User: A phenylalanine sits among alanines on a helix of a DUF309 domain-containing protein from Deinococcus, and a nanobody lies across it.

Target: MNGPDHWTDRDAQAFARGAALFARGEWWEAHEAWEEPWQRAAGPDRAFLQALILLAAALHKRWHHGSLTHRNYHKAARYLDTLPPAYGGVDLARLRAEVWEALGDPARRPTLRPAPPATPIAPVPPGP

Starting nanobody: EVQLVESGGGLVQAGGSLRLSCVASGIDVRLDTLAWYRQPPGNERDWVATIVANLILYADSVKGRFTVSRDNAKNTLYLQMNSLEPEDTATYYCWDYENKIWGQGTLVTVSS

Predicted complex (target, then binder):
């Protein structure tokens, strides 16, 4: 699946840096990395980055501040609901599930995964 | 100890192809976030591509011409460079985000 056409090299690099930090569990730093392209983003790209920032903040608050309300996760979900399940080359449906699991289990390490390829409609079986 | 060693650079005609290698030790190339950067002569280092958790991102100037891949058995990251242009002339570096280390670089020169 193709990502948004409006990624500049600066924004793509900042996004990649945030993704690396997020996968390492450095969630505060990941959200900071994503805020810079977020400030320049509009439309669906802004909603996408906002969701990522909030997911990182939710994990940070859970594991560094002991929060059990998950308010930032639920805010992220509202932004994710405005997006297709794969966006920006990322499998958002899987990310959403992995972050929820990680909010309950400190051994879980959520990461941004590539969107699956488009699946064609299954062929009609041949007749008897 | 973590080490990255680039190779495969050289002189090539415009329109040609090269494959660069980044052989890693002390890490698993499947697990770490790795990137290719390049530094053209007399210029700043430019981002080329990053691979993170199998997500691959490319700079606009190389999309469709360059491909990142891995060989897990050799613990090696590759950069396949096709349709090379003189502006691709640079020293190419491998970077590990987790360990914050660079390789020594490999020089690519693309002639007209």
């Amino acid at each position: 699946m193709n990502g948004p056409d409006h990624w500049t090299d600066r924004d793509a690099q900042a996004f990649a840096r945030g993704a690396a930090l997020f996968a390492r569990g450095e969630w505060w730093e990941a959200h900071e990395a994503w805020e810079e392209p977020w400030q320049r983003a509009a439309g669906p790209d802004r909603a996408f980055l906002q969701a990522l920032i909030l997911l990182a903040a939710a994990l940070h608050k859970r594991w560094h501040h002991g929060s059990l309300t998950h308010r930032n996760y639920h805010k992220a979900a509202r932004y994710l609901d405005t997006l297709p399940p794969a966006y920006g080359g990322v499998d958002l449906a899987r990310l959403r599930a992995e972050v929820w699991e990680a909010l309950g289990d400190p051994a879980r390490r959520p990461t941004l995964r590539p969107a699956p390829p488009a699946t064609p409609i299954a062929p009609v079986p041949p007749g008897p | 100890e973590v080490q990255l060693v680039e190779s495969g650079g050289g002189l090539v005609q415009a329109g040609g192809s090269l494959r660069l290698s980044c052989v890693a030790s002390g890490i698993d190339v499947r697990l770490d976030t790795l990137a290719w950067y390049r530094q053209p002569p007399g210029n700043e280092r430019d981002w080329v591509a990053t691979i993170v958790a199998n997500l691959i991102l490319y700079a606009d100037s190389v999309k469709g011409r360059f491909t990142v891949s891995r060989d897990n058995a050799k613990n090696t990251l590759y950069l396949q460079m096709n349709s090379l242009e003189p502006e691709d002339t640079a020293t190419y570096y491998c970077w590990d985000y987790e360990n914050k280390i660079w390789g020594q670089g490999t020089l690519v020169t693309v002639s007209s």

Numbering each chain sequentially, how do they meet?

Reply: Structures and binding changes here are all computed, with nothing measured in a lab. The nanobody's CDR2 covers that phenylalanine, target F15, and nearby P114, while CDR3 reaches target R17, A20 and R24. Each design is compared with the parent sequence, the best so far.

User: Nanobody L55, in CDR2, packs against target F15 and P114. What does L55R do?

Reply: It is computed to be strongly unfavorable, and no reliable binding pose emerges. A charged side chain probably suits these nonpolar rings poorly.

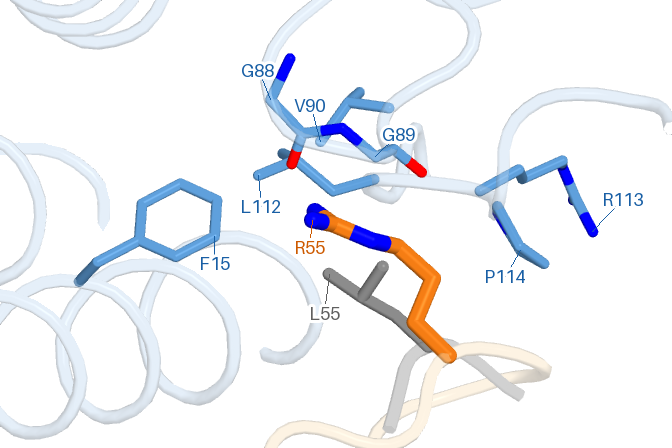
L55R overlaid on the parent pose near target F15 and P114, with the old side chain gray, the new orange and the target blue. Dashes in these pictures mark polar contacts in a single prediction; the discussion ignores those that don't recur across predictions.

User: What about L55I with V52P? Valine 52, also in CDR2, rests on target A19.

Reply: The pair is computed to be very unfavorable, leaving the placement uncertain. Proline may distort the backbone, or isoleucine may fit badly; the effects cannot be separated.

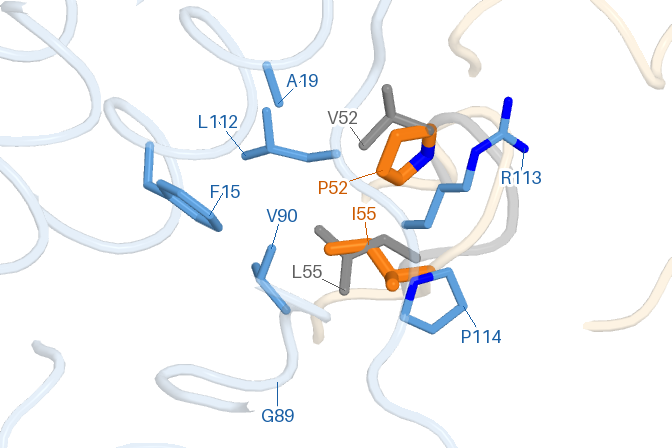
L55I and V52P overlaid on the parent pose near target F15, A19 and P114.

User: Next are I56L in CDR2 and E98D in CDR3. I56 has no lasting target contact, and E98 lies against target R24.

Reply: Together they are computed to be favorable, and both enter the parent sequence. D98 forms a salt bridge with R24 and takes over Y97's backbone hydrogen bond to it, while nanobody A59 meets target D9. L56 still has no lasting contact. The shorter acid may sit better against R24, though neither swap is tested alone.

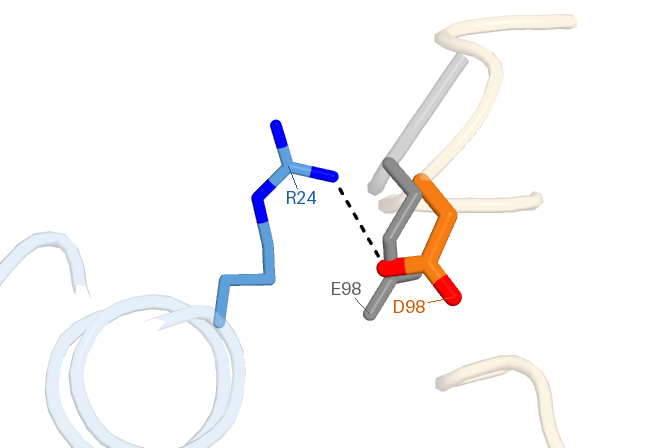
E98D beside target R24.

User: T50 in CDR2 packs on target A16. How does T50L fare?

Reply: The swap is computed to be highly unfavorable, with no dependable pose. Alanine lets the helix approach closely, so leucine may be too large for the gap.

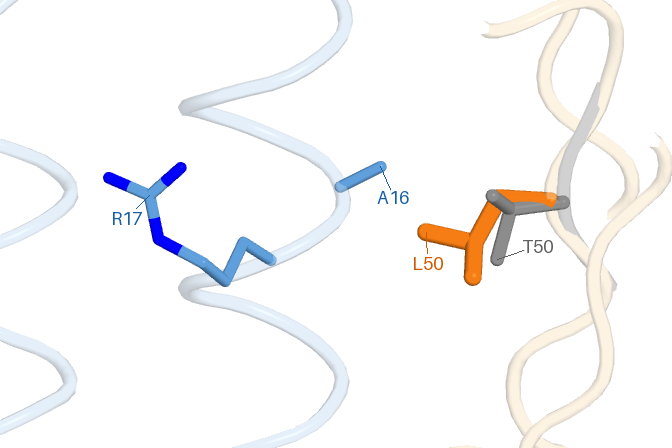
T50L overlaid on the parent pose near target A16 and R17.

User: And K100R? That CDR3 lysine makes no consistent target contact.

Reply: This one is computed to be strongly favorable and is carried forward. The nanobody shifts: T33 moves from target A20 to A16, V52 trades A19 for F15, W47 gains D9, and T50 leaves A16. R100 itself sits near target R24, a like charge, which does not explain the gain. The new seating may matter more.

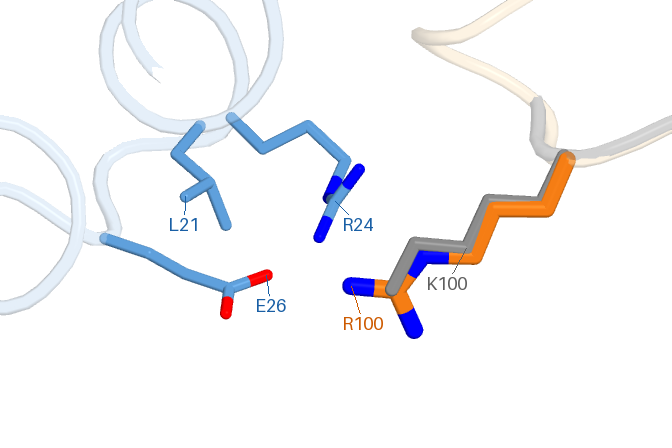
K100R near target L21, R24 and E26, with the old nanobody laid onto the new pose.

User: L31 in CDR1 grazes target R113 and P114, and A59 in CDR2 grazes D9. What of L31T with A59N?

Reply: The design is computed to be very unfavorable and lacks a trustworthy pose. Such light contacts don't account for that; either residue might help support the nanobody's own structure.

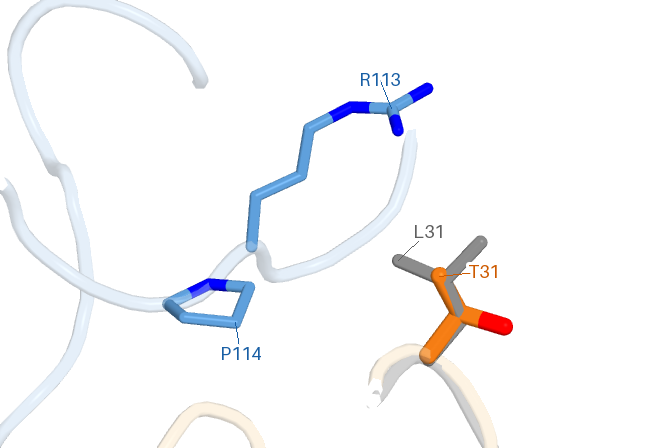
L31T overlaid on the parent pose near target R113 and P114.

User: Nanobody L55 now packs on target P4, F15 and G88, and L56 brushes D5. What happens with L55D and L56P?

Reply: They are computed to be strongly unfavorable, and the model cannot settle on a pose. Aspartate brings charge to a nonpolar patch and proline removes a backbone hydrogen-bond donor. Either could be responsible.

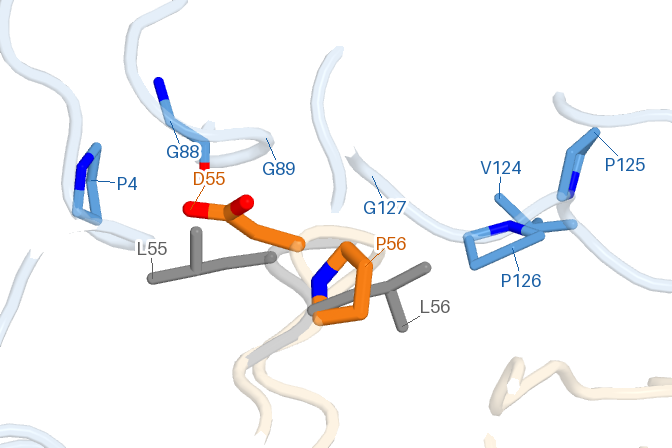
L55D and L56P overlaid on the parent pose near target P4, G88 and G89.

User: Consider R30S with L57V. R30 in CDR1 just reaches target P114, while L57 in CDR2 contacts P4, D5, W7 and A12.

Reply: That combination is computed to be unfavorable. S30 loses touch, and V57 lies on target A12, F15 and A16. The nanobody slides toward its starting pose, with T33 on target A20 and V52 on A19. Valine may be too short to reach the target's N-terminal loop, although R30S could contribute.

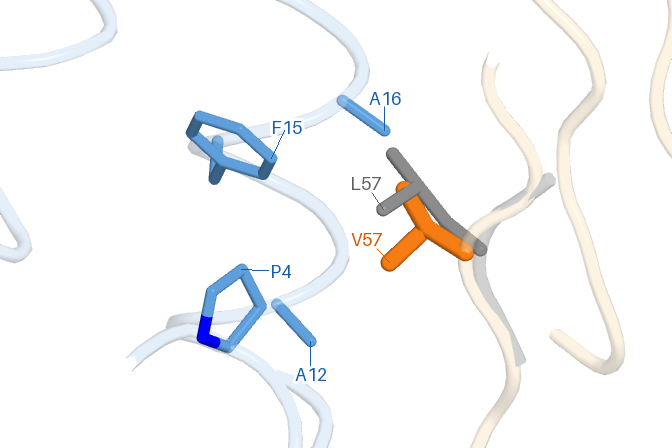
L57V near target P4, A12, F15 and A16, with the old nanobody laid onto the new pose.

User: And L57I alone, replacing that same leucine?

Reply: It too is computed to be unfavorable. I57 packs on target F15 and A16, giving up the N-terminal loop, and the pose slides back similarly. Isoleucine matches leucine in size, so branching next to the backbone, which valine shares, is the likelier problem.

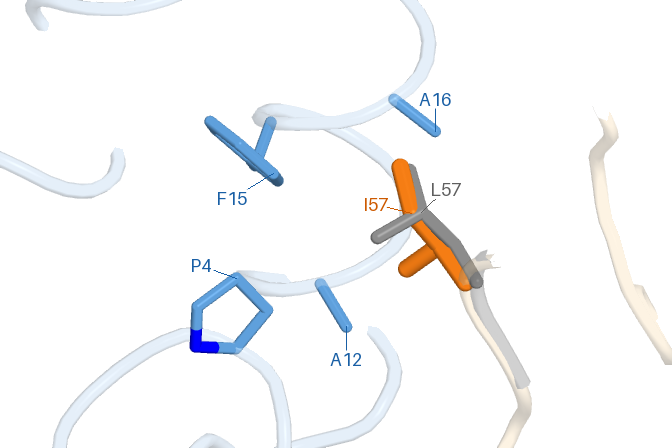
L57I near target P4, A12, F15 and A16, with the old nanobody laid onto the new pose.

User: Nanobody R100 lies near target R24's positive charge. What does R100W do?

Reply: Tryptophan is computed to be highly unfavorable. It finds no stable contact, and nanobody L57 loses target D5. The contacts leave so large a drop unexplained, though the bulky ring might disturb CDR3.

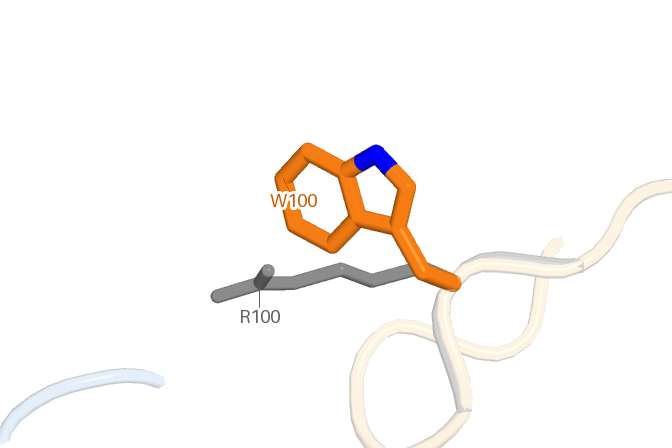
R100W, with the old nanobody laid onto the new pose and no target residue close enough to draw.

User: Y97 in CDR3 packs on target A16 and R17. How about Y97V?

Reply: The change is computed to be strongly unfavorable. V97 only skims target A20 and R24, and the pose shifts, pulling nanobody V52 off F15 and A16. Tyrosine's broad ring probably covers the helix in a way valine cannot.

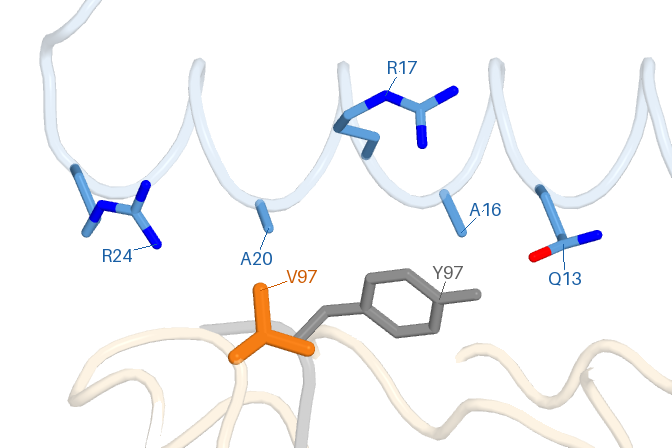
Y97V near target A16, R17, A20 and R24.

User: Nanobody D98 now rests on target A20 and hydrogen-bonds through its backbone to R24. What about D98Q?

Reply: Glutamine is computed to be favorable and joins the parent sequence. It keeps both contacts and adds target A23. Elsewhere, nanobody T50 regains A16, N54 forms a backbone hydrogen bond with target M1, and L55 packs on M1. Nanobody Y37 loses a hydrogen bond to target Q13, L55 loses P4, and L57 loses D5. Acidity is apparently unnecessary at 98, and a longer neutral side chain may suit the alanines.

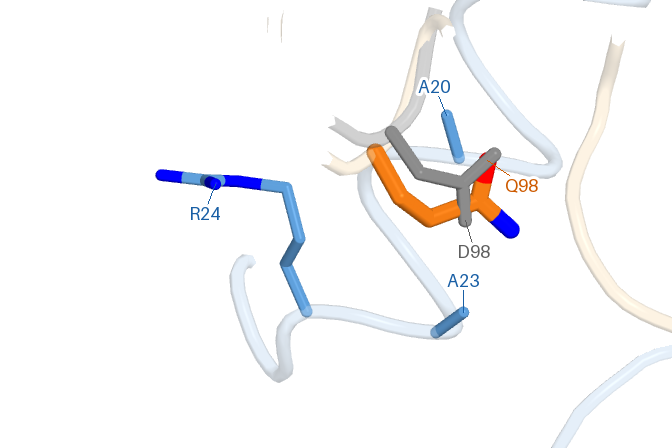
D98Q beside target A20, A23 and R24.

User: Take A53L with L55I, both in CDR2. A53 contacts target R113 and P114; L55 contacts M1, G3, W7, F15 and G88.

Reply: These are computed to be very unfavorable. L53 adds target L112, but I55 touches only F15 and G89, and nanobody T33 and V52 leave the helix contacts at A16. Gains elsewhere, including Y37's bond to target Q13, don't compensate. Leucine 53 may prop the loop away, or isoleucine may fill the site poorly.

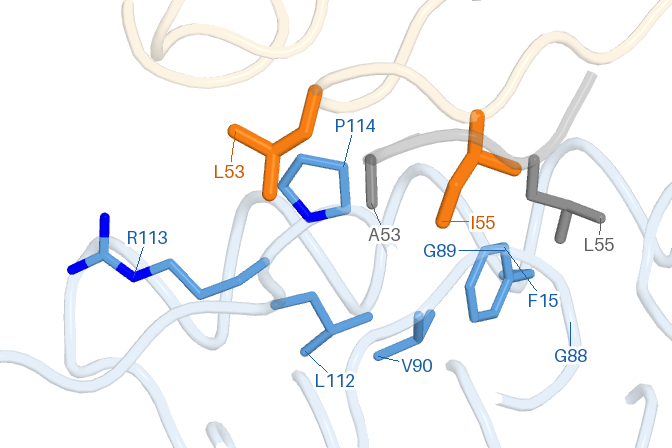
A53L and L55I near target F15, G89, L112, R113 and P114.

User: Nanobody R100, still near target R24, now has a salt bridge with E26. What does R100A do?

Reply: It is computed to be about neutral, so the parent keeps arginine. A100 makes no lasting contact, suggesting that the salt bridge adds little or is offset by repulsion from R24. Why lysine and tryptophan fare worse remains unclear.

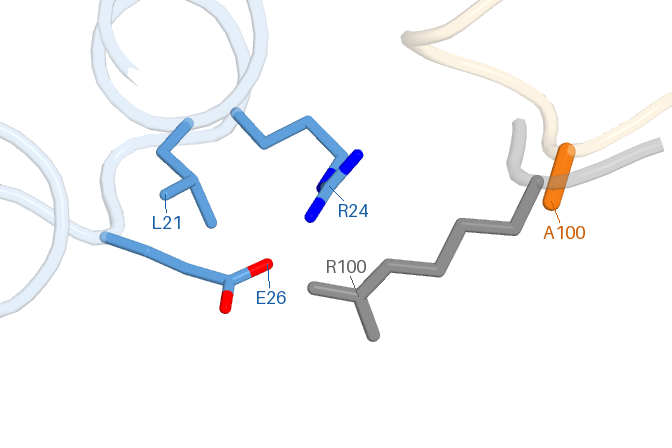
R100A near target L21, R24 and E26.

User: And R30L, where the CDR1 arginine lightly touches target P114?

Reply: The computed effect is negligible, and the swap is not kept. Leucine grazes P114 too. Nanobody N54 and L55 lose target M1 and T50 loses A16, while L55 regains P4. Position 30 seems too peripheral to matter much.

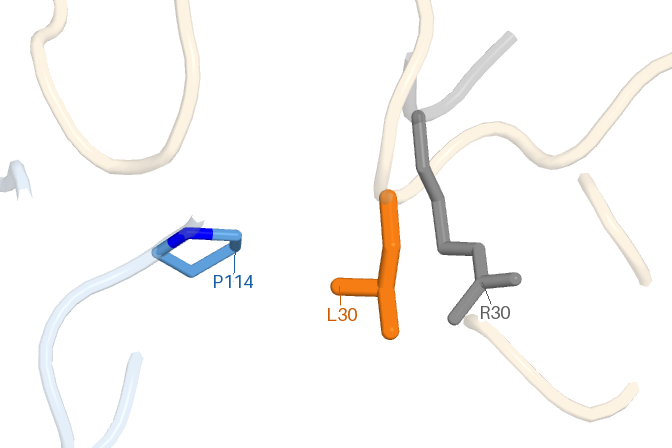
R30L beside target P114.

User: N54 in CDR2 packs on target G89 and P114, shares backbone hydrogen bonds with M1 and G89, and bonds to A115's backbone. What about N54D?

Reply: That is computed to be essentially neutral, and asparagine stays. D54 drops the A115 bond, and nanobody L55 loses M1, but D54's packing and backbone bonds persist. Those probably matter more than the amide.

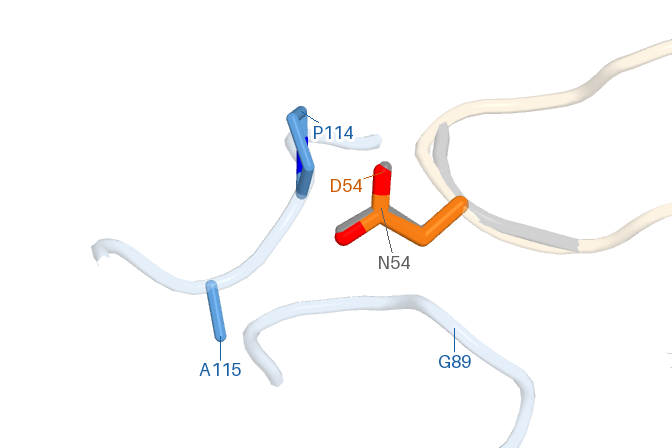
N54D near target G89, P114 and A115.

User: What of A53N with L57E? Nanobody A53 sits on target R113 and P114, and L57 on W7 and A12.

Reply: The design is computed to be strongly unfavorable, with no credible pose. Glutamate may be ill suited to that nonpolar surface, or asparagine may crowd P114.

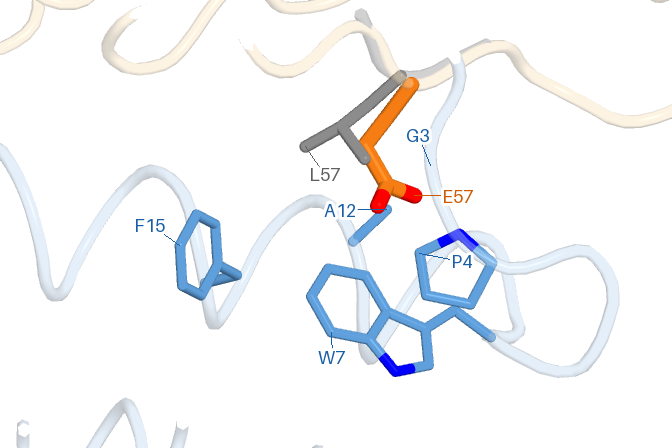
L57E overlaid on the parent pose near target W7, A12 and F15.

User: Which design comes out best overall?

Reply: The one carrying I56L, E98Q and K100R, computed to be far more favorable than the start, with a confidently predicted interface.

Final nanobody: EVQLVESGGGLVQAGGSLRLSCVASGIDVRLDTLAWYRQPPGNERDWVATIVANLLLYADSVKGRFTVSRDNAKNTLYLQMNSLEPEDTATYYCWDYQNRIWGQGTLVTVSS

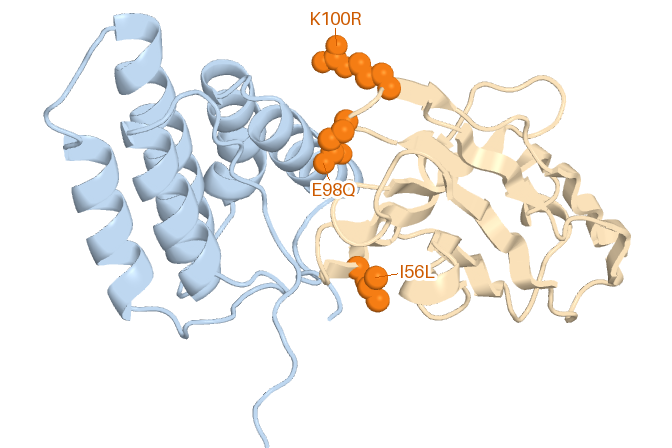
The whole final complex, with the target pale blue, the nanobody pale orange and changed side chains as orange spheres.

User: So what does this target want from a binder?

Reply: The predictions favor close, largely nonpolar packing on and around its helix. Nanobody L55 covers target F15, W7 and G88, and L57 covers W7 and A12, with leucine preferred at both. Small T33, T50 and V52 sit on target A16, framework W47 lies along D9, A12 and Q13, and A53 meets R113 and P114. The backbone at nanobody positions 54 and 56 hydrogen-bonds to the target's N-terminus.

In CDR3, they favor tyrosine at 97, over target A16, R17 and A20, and glutamine at 98, beside A23 and R24. Position 100 accepts arginine or alanine, 54 accepts aspartate, and 30 accepts leucine.

They argue against charge at 55, isoleucine at 57, extra bulk at 50, valine at 97, and lysine or tryptophan at 100. CDR2 prolines, larger residues at 53, isoleucine at 55, and valine or glutamate at 57 also look risky, though those appear only in paired swaps.